# Designing an antibody Fv against MJ0540

The site on MJ0540, an uncharacterized protein from Methanocaldococcus jannaschii, poses a problem of mixed chemistry. Its strands and loops place hydrophobic and aromatic side chains among acidic and basic ones. A binder has to cover the nonpolar patches while offering a partner to any charge that it shields from water.

Target sequence: MEEIIDVKNPKEVIEYLNNIDVDEYVEIYFGRVHVEGRLMHYNDGLIRLVHEKYGIIEVEIEKILDDLLELVHSNGEKRVVLRFY

Starting Fv: VH: EVQLVQSGAEVKKPGESLKISCKGSGYDFARYFMGWVRQMPGKGLEWMGMIFPYSGVTRYSPSFQGQVTISADKSITTAYLQWSSLKASDTAMYYCARESNFDDEDPTDPWGQGTLVTVSS VL: DIVMTQTPLSSPVTLGQPASISCRSSQSLSLLYGINFLSWLQQRPGQPPRLLIYKASERFSGVPDRFSGSGAGTDFTLKISRVEAEDVGVYYCMQALKAHQTFGGGTKVEIK

The two are predicted to dock like this:
């Protein structure tokens, strides 16, 4: 089941990330960069993902807000796509 | 094999509308950004904007915001660049180009062959 | 916006001799543990641009090994070890980090 949510204020992603459970899958598109992995840790605007190839990837959400395009959150039952205008 | 094939050359008059296309093949079209780049005669490359076809998110260069519309149709793996009212200054070559992510195992950044748009009285 | 400054504007080269092109960015292009989001394009006369180098130093498939890229952060170099007639054209650096893609002004390589 896929849900698309249009987000006008990118800072709302900071609160959304608090609702993602450990080991759920996250993809982030910012600028021309795509990172993805299973959530390891999220606190104070720092997300840590476990990437299959690169290991632990850290992203400071505040530093990418101006160029944020999409965030995808998925688990075994749902896929949520946040679009940023 | 990844390919971007653009629609053919156009000769138009000022004030006419135009929609040019870029068909992608050989890859998962929805999963890659598609950009449009202008090259005026004898000049360098100018980024116009891009679309992420999966979600429909677009971004425009400030110089082109409100001047063109970028869209895509995933069902036929095609991106579009559209003008509602052409100006003589729109005379240029227009390229589509796809961008790969840093972690792709077979990164390819193909460019279309270009669409020459000539706008003259 | 990331400004890309490319030098020289023109590089006339004797056939078989090396060429070197410099590109500087107004912001660091290094991200994700040292990946540099800098590409080099070649545009032969009358042709569309094509990718030569990505991630600052990685040759795209089918690109001859006489082309090499180096650099990191804000300073990058494209080198052609022995210029051939088919290398005539304009070379652009471009940053592949921000959504608003930006290009260097181009360097015309020609045989003198």
């Amino acid at each position: 089941m896929e849900e698309i949510i249009d987000v006008k204020n990118p800072k709302e992603v900071i609160e959304y990330l608090n609702n993602i459970d450990v080991d759920e899958y996250v993809e982030i598109y910012f600028g021309r960069v795509h990172v993805e992995g299973r959530l390891m840790h999220y606190n104070d605007g720092l997300i840590r993902l476990v990437h299959e190839k690169y290991g632990i990837i850290e992203v400071e959400i505040e530093k990418i807000l101006d160029d944020l395009l999409e965030l995808v959150h998925s688990n075994g039952e749902k896929r949520v796509v946040l679009r940023f205008y | 094999e990844v390919q971007l094939v653009q629609s053919g050359a156009e000769v138009k008059k000022p004030g006419e509308s135009l929609k040019i296309s870029c068909k992608g093949s050989g890859y998962d079209f929805a999963r890659y950004f598609m950009g449009w780049v202008r090259q005026m005669p004898g000049k360098g490359l100018e980024w116009m904007g891009m679309i992420f076809p999966y979600s429909g998110v677009t971004r425009y260069s400030p110089s082109f915001q409100g001047q063109v519309t970028i869209s895509a149709d995933k069902s036929i793996t095609t991106a579009y660049l559209q003008w509602s009212s052409l100006k003589a200054s729109d005379t240029a070559m227009y390229y589509c180009a796809r961008e790969s992510n840093f972690d792709d195992e077979d990164p390819t950044d193909p460019w279309g062959q270009g669409t020459l748009v000539t706008v003259s009285s | 916006d990331i400004v890309m400054t490319q030098t020289p504007l023109s590089s006339p080269v004797t056939l078989g001799q090396p060429a070197s092109i410099s590109c500087r960015s107004s912001q660091s292009l290094s991200l994700l543990y040292g990946i540099n989001f800098l590409s080099w394009l070649q545009q032969r006369p009358g042709q569309p641009p094509r990718l030569l180098i990505y991630k600052a130093s990685e040759r795209f498939s089918g690109v001859p090994d006489r082309f090499s890229g180096s650099g990191a952060g804000t300073d990058f170099t494209l080198k052609i070890s022995r210029v051939e007639a088919e290398d005539v054209g304009v070379y652009y650096c471009m940053q592949a980090l921000k959504a608003h893609q930006t290009f260097g002004g181009g360097t015309k390589v020609e045989i003198k």

Residues are numbered sequentially along each chain, with no antibody numbering scheme. Nothing here is measured by experiment: structures and binding effects alike are computational predictions.

In the starting model, CDR-H2 lies against target Y29, L69, E70 and R83. CDR-H3 and CDR-L1 share the surface around target V33, V35 and Y54, while CDR-L3 meets the loop bearing target R32. Each candidate is made from the best design so far, called the template, and is compared with it.

## CDR-H2 and the tip of CDR-H3

Heavy-chain F52->M / light-chain A96->Y ranks worse than the starting design. The phenylalanine rests on target Y29 and E70, whereas methionine only grazes them. The new tyrosine lies against target R32, but heavy-chain F102 loses its hold on target V33 and V35. Lost packing may explain the decline, though either mutation could be responsible.

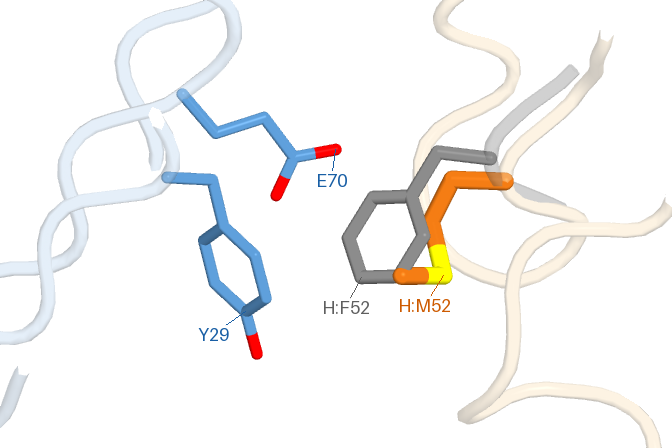
Heavy-chain F52->M beside target Y29 and E70, with the old side chain in gray, the new one in orange and target residues in blue. Here and below, any dashes link polar atoms that lie close in one sampled model; the text follows the consensus of the predictions, so the two can differ.

Heavy-chain F52->L / S55->N leaves predicted binding about the same. Leucine has no stable contact in place of the ring's packing against target Y29 and E70. Asparagine preserves the serine's hydrogen bond to target E70 and the backbone bond to target R83. The ring therefore seems dispensable in this setting, but without a gain the template stays as it is.

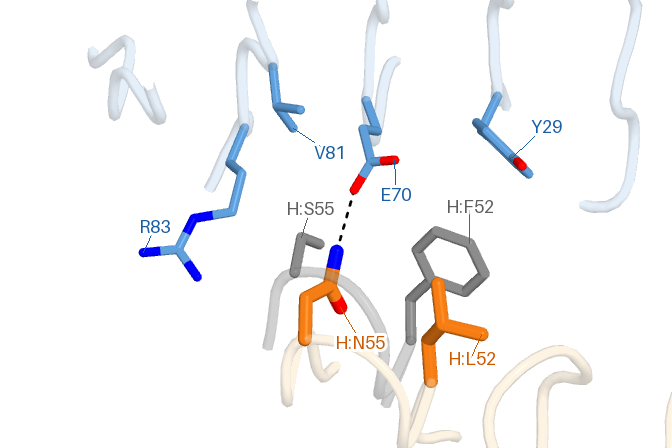
Heavy-chain F52->L / S55->N with target Y29, E70, V81 and R83.

With heavy-chain F102->Y / light-chain Y33->F / light-chain A96->V, the ranking is again essentially unchanged. The new tyrosine keeps the packing against target V33, V35 and Y54 and adds a hydrogen bond to the backbone of target H34. Light-chain residue 33 gives up its bond to the backbone of target I56, so gain and loss may cancel. Valine, like alanine, only brushes target R32.

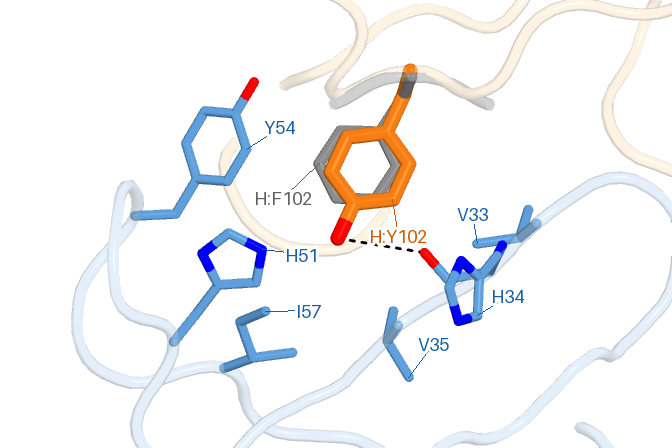
Heavy-chain F102->Y among target V33, H34, V35 and Y54.

Heavy-chain R59->M / D103->S is predicted to bind far more weakly. In the template, the arginine hydrogen-bonds to the backbone of target L68 and F84, which methionine cannot mimic. The aspartate bonds to target H51, although it sits near the like charge of target E36. The candidate cannot be placed reliably on the target, so its contacts are unknown and blaming those lost bonds is only an inference.

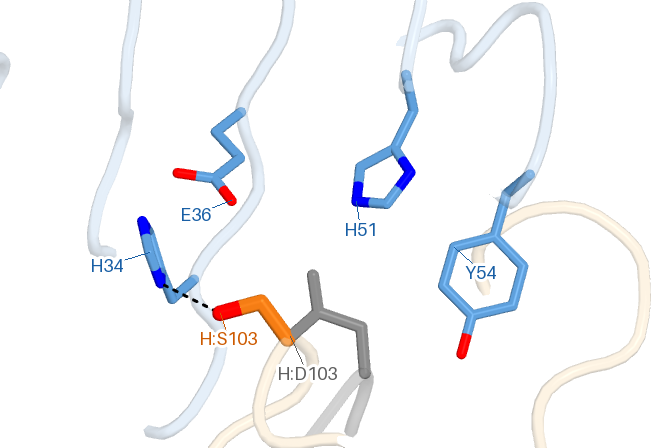
Heavy-chain D103->S with target H34, E36, H51 and Y54.

## Around target R32

Heavy-chain E99->D / heavy-chain N101->R / light-chain A96->V ranks slightly better and becomes the template. The glutamate merely lies against target R32, while aspartate also forms a salt bridge with it. Arginine keeps a hydrogen bond to target H34 but lacks the asparagine's packing and its bond to that residue's backbone. Valine still scarcely reaches target R32. The new charge pair is a plausible source of the small gain, but it is not tested alone.

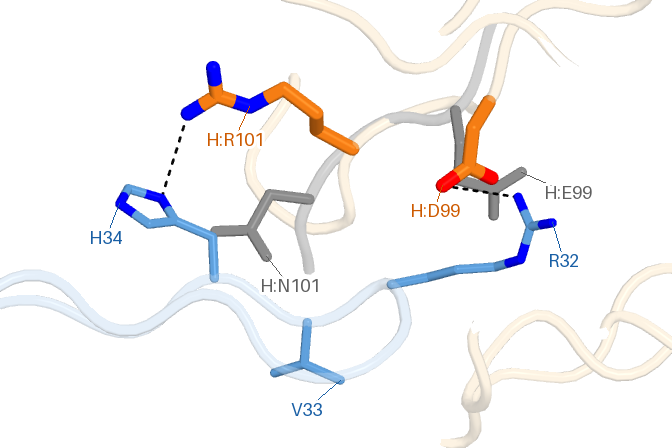
Heavy-chain E99->D / N101->R beside target R32, V33 and H34.

Light-chain V96->Y / Q101->W is expected to be a far weaker binder. The glutamine sits against target R32, and the valine is just within reach of it. Two large rings may overcrowd this space, although the model gives no dependable arrangement in which to check that idea.

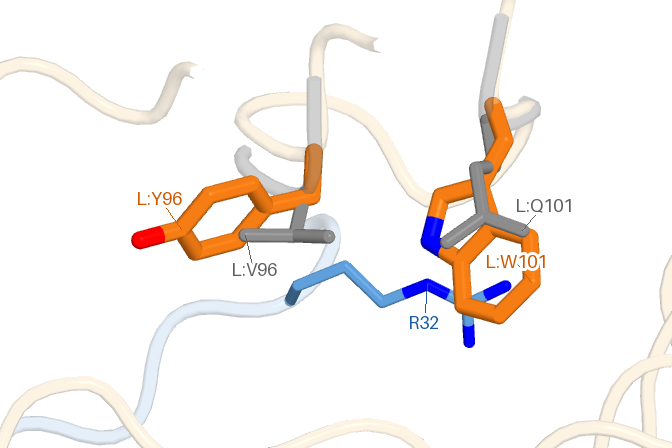
Light-chain V96->Y / Q101->W around target R32.

Heavy-chain R31->H / light-chain L97->H also ranks far worse. The heavy-chain mutation removes a positive charge near target R79 and leaves no lasting contact, while the light-chain histidine keeps the backbone-to-backbone bond with target R32. These local contacts do not explain the drop. The cause may lie in CDR-L1, which loses its packing against target F30 and V35 and its hydrogen bond to the backbone of target I56.

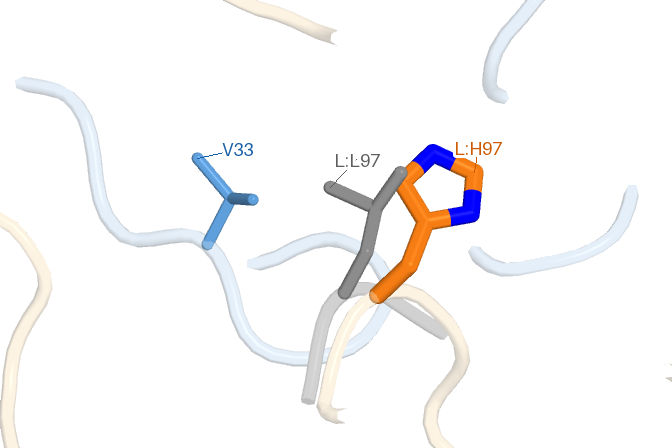
Light-chain L97->H next to target V33.

## The CDR-H2 and CDR-L1 flanks

Heavy-chain Y54->R / heavy-chain S55->R / light-chain Q101->L ranks level with the template. Heavy-chain residue 54 gives up its hydrogen bond to target E2, and both arginines form salt bridges with target E70. Heavy-chain R55 also approaches the positive charge of target R83, which may offset the attraction. Leucine rests against target R32 as the glutamine does.

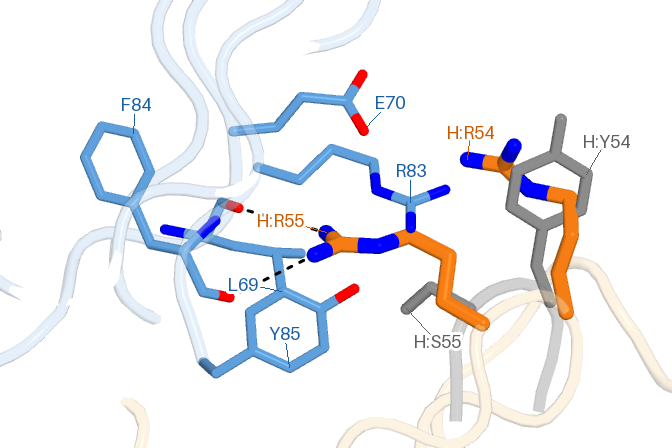
Heavy-chain Y54->R / S55->R near target L69, E70, R83 and F84, with the old binder laid onto the new pose.

Heavy-chain F52->L / light-chain Y33->F is predicted to strengthen binding, and both mutations are carried forward. Leucine keeps contact with target Y29 but not E70. The new phenylalanine retains the packing against target Y54, I56 and I57, without the hydroxyl's bond to the target backbone. Neither position gains a contact, and each mutation appears earlier in a neutral candidate. The benefit may be indirect, since heavy-chain R31 gains a salt bridge with target E36 and heavy-chain D103 a hydrogen bond to target H51.

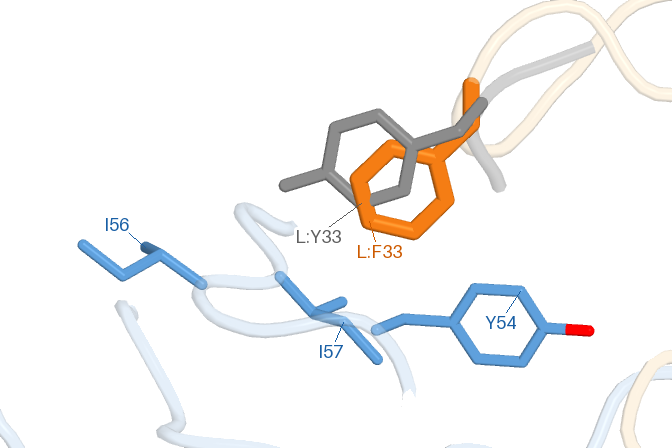
Light-chain Y33->F against target Y54, I56 and I57.

Far weaker binding is predicted for heavy-chain F33->Y / light-chain V96->W. Tyrosine covers target Y29 and L69 just as phenylalanine does, and tryptophan makes no more of target R32 than valine. Elsewhere, heavy-chain R31 trades its salt bridge with target E36 for a position near the like-charged target R79, and light-chain L31 leaves target F30. The added bulk may be displacing neighbouring residues.

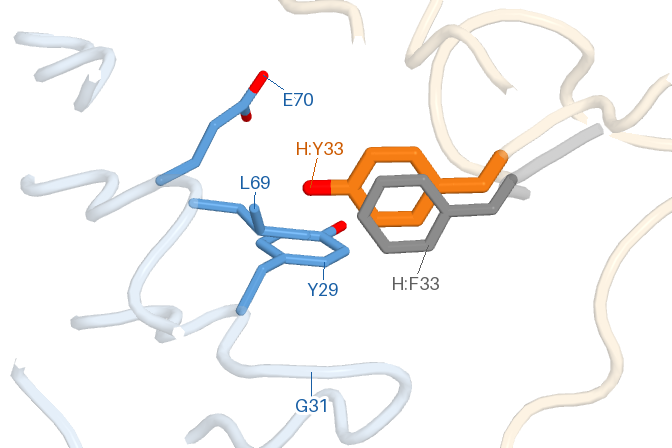
Heavy-chain F33->Y with target Y29, G31, L69 and E70.

Light-chain L32->W / F33->I makes little difference to the ranking. Where leucine meets only target V35, tryptophan also reaches target F30, V33 and I57 and bonds to the backbone of target E58. Isoleucine, however, loses the ring's contacts with target Y54, I56 and I57. One position appears to gain about what its neighbour gives up, and the template is retained.

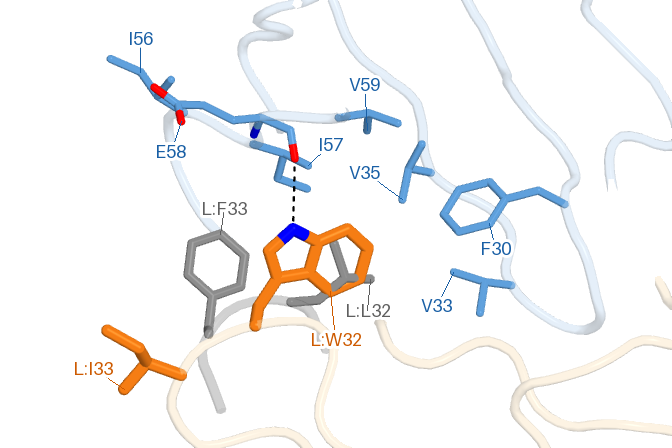
Light-chain L32->W / F33->I among target F30, V33, V35, I56, I57 and E58.

## Across the target's strands

Heavy-chain R59->L / D99->Y / R101->H is predicted to weaken binding greatly. Leucine lies against target L69 and Y85 but cannot replace the arginine's hydrogen bonds to the target backbone. Tyrosine turns the salt bridge with target R32 into a hydrogen bond, and histidine keeps target H34 but loses target Y29. Packing seems a poor substitute for these polar contacts, though the cost cannot be divided among the mutations.

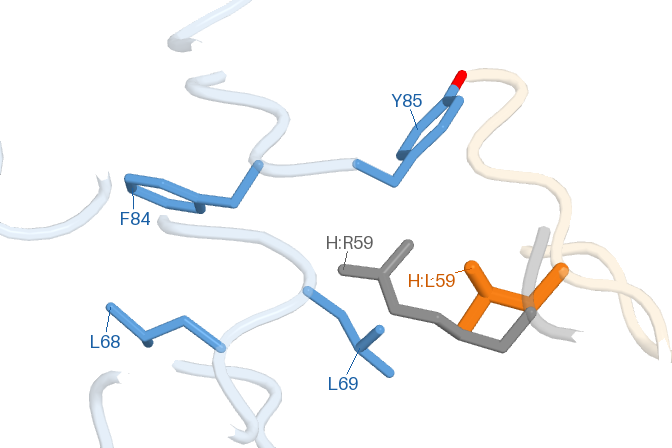
Heavy-chain R59->L beside target L68, L69, F84 and Y85.

Heavy-chain F33->N / Y54->R / S55->R ranks worse. Between them, the arginines replace hydrogen bonds with salt bridges to target E2, E27 and E70, but heavy-chain R55 comes close to target R79. Asparagine bonds to the backbone of target G31 and abandons the ring's packing against target Y29 and L69. That loss and the charge repulsion may outweigh the new ion pairs.

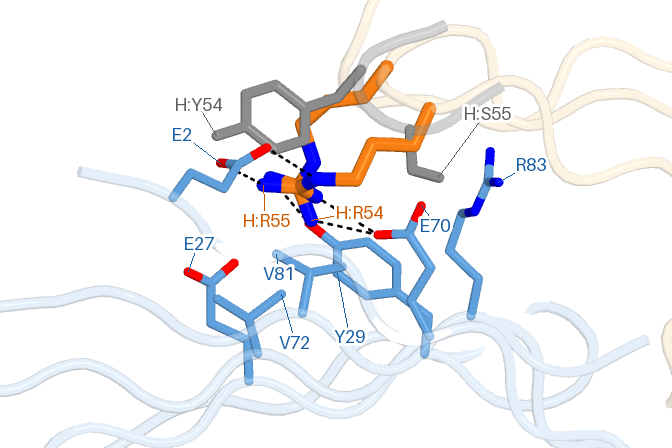
Heavy-chain Y54->R / S55->R with target E2, E27, Y29, E70 and R83.

The candidate with heavy-chain D99->E / light-chain K55->W is expected to be a weaker binder. Glutamate keeps the salt bridge with target R32, and tryptophan, like lysine, hardly reaches target Y54, so the mutated positions offer no clear explanation. The losses are elsewhere: heavy-chain R31, F102 and D103 give up contacts with target E36, V35 and H51, respectively.

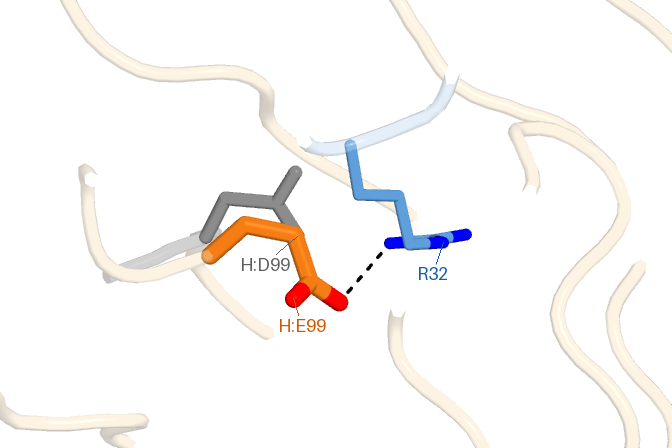
Heavy-chain D99->E next to target R32.

Heavy-chain S55->R / R101->M is likewise predicted to bind more weakly. The new arginine pairs with target E2 and E70, but it sits near target R79 and lacks the serine's backbone bond to target R83. Methionine stays against target H34 without the hydrogen bonds to target Y29 and H34. Either change could account for the result.

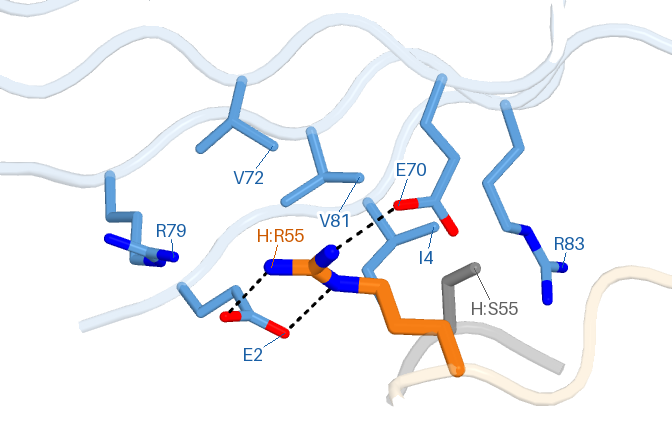
Heavy-chain S55->R among target E2, E70, R79, V81 and R83.

Heavy-chain R31->Y / F33->H ranks about even with the template and is not kept. Tyrosine forfeits the arginine's salt bridges with target E27 and E36 and only skims target Y29. Histidine holds target L69 but not Y29. New packing elsewhere, including heavy-chain F102 against target I57, may compensate, and those salt bridges appear not to be essential.

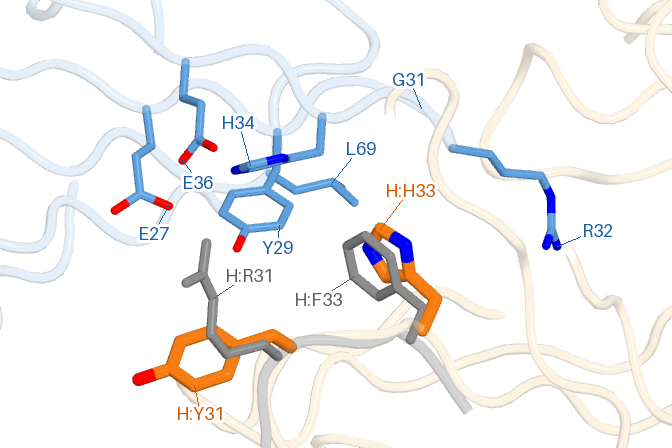
Heavy-chain R31->Y / F33->H with target E27, Y29, E36 and L69.

Heavy-chain F33->G / R101->L / F102->V is predicted to weaken binding. Glycine leaves almost nothing of the ring's contact with target Y29 and L69. Leucine touches target Y29 but cannot make the arginine's hydrogen bonds, and valine meets target V33 in place of V35 and Y54. The smaller side chains probably cover the surface less well.

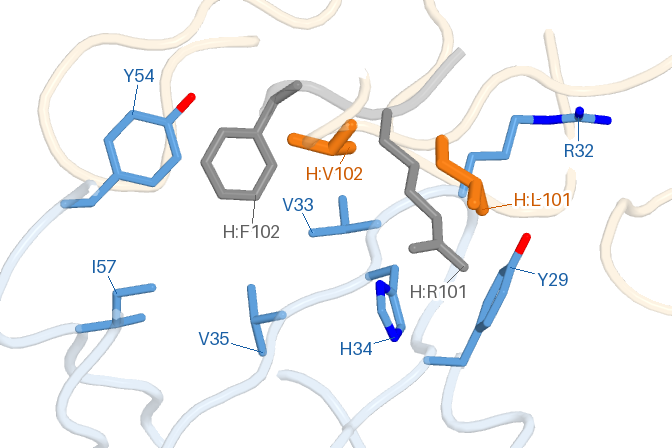
Heavy-chain R101->L / F102->V near target Y29, V33, H34, V35 and Y54.

## Around target E70 and L69

Heavy-chain Y54->R / light-chain H100->Q is predicted to bind more tightly and becomes the template. The tyrosine's hydrogen bonds to target E2 and R79 give way to salt bridges with target E27 and E70, and the long arginine side chain lies along target V72 and V81. Light-chain residue 100 has no stable target contact in either form, so the arginine is the likelier cause, although it is not isolated. Unlike the earlier candidates with this arginine, this one keeps heavy-chain S55 beside it.

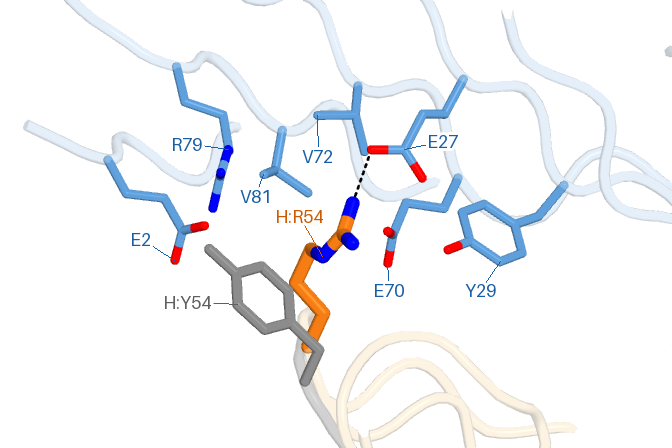
Heavy-chain Y54->R among target E2, E27, E70, V72, R79 and V81.

Heavy-chain F33->P / light-chain A99->V / light-chain Q101->L ranks worse. Proline loses the ring's contacts with target Y29, R32 and L69. Valine reaches target L69 but drops the backbone bond to target D67, while leucine stays against target R32. Heavy-chain R54 also shifts from target E27 and E70 to target E2, which suggests that the disturbance spreads into CDR-H2.

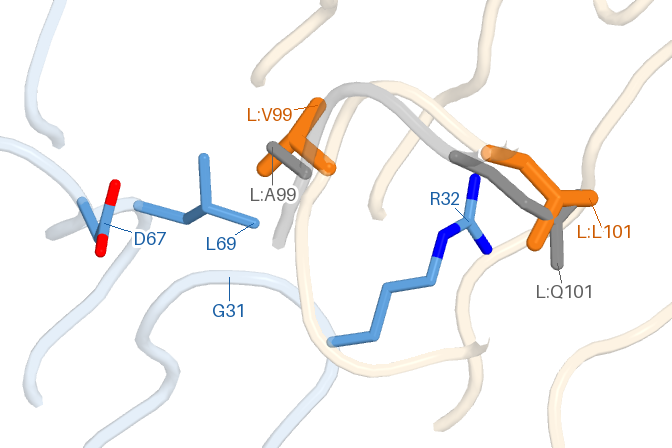
Light-chain A99->V / Q101->L with target G31, R32, D67 and L69.

## The whole interface

The best design carries heavy-chain F52->L / Y54->R / E99->D / N101->R and light-chain Y33->F / A96->V / H100->Q. It ranks far better than the starting Fv, and its interface is predicted with confidence.

Final Fv: VH: EVQLVQSGAEVKKPGESLKISCKGSGYDFARYFMGWVRQMPGKGLEWMGMILPRSGVTRYSPSFQGQVTISADKSITTAYLQWSSLKASDTAMYYCARDSRFDDEDPTDPWGQGTLVTVSS VL: DIVMTQTPLSSPVTLGQPASISCRSSQSLSLLFGINFLSWLQQRPGQPPRLLIYKASERFSGVPDRFSGSGAGTDFTLKISRVEAEDVGVYYCMQVLKAQQTFGGGTKVEIK

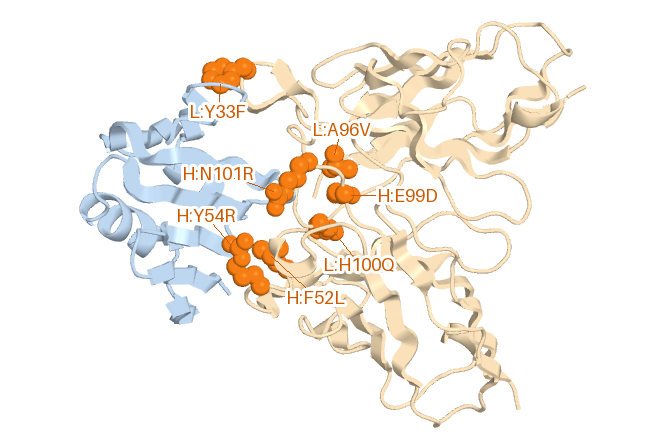
The final complex, with the target in pale blue, the binder in pale orange and the side chains that differ from the start as orange spheres.

Because every candidate changes several residues, the preferences of single positions remain inferences. The predictions favor charges placed against specific partners: arginine at heavy-chain 54 for target E27 and E70, and aspartate at heavy-chain 99 for target R32. They also favor hydrogen-bonding arginines at heavy-chain 59, for the backbone of target L68 and F84, and at heavy-chain 101, for target Y29 and H34. Heavy-chain 55 suits a small polar residue that can bond to target E70.

For the nonpolar patches, the models favor phenylalanine at heavy-chain 33 over target Y29 and L69, and an aromatic ring at heavy-chain 102 against target V35 and Y54. Leucine suffices at heavy-chain 52. Hydrophobic light-chain residues 31, 32 and 37 cover target F30, V35 and V33, while the backbone of light-chain L97 and A99 holds target R32.

The predictions argue against replacing heavy-chain R59 with a nonpolar residue, or heavy-chain F33 with a nonaromatic one. No candidate improves with arginine at heavy-chain 55, where it approaches target R79 or R83. Large rings at light-chain 96 appear only in candidates that rank worse, so a small side chain is the favored choice there.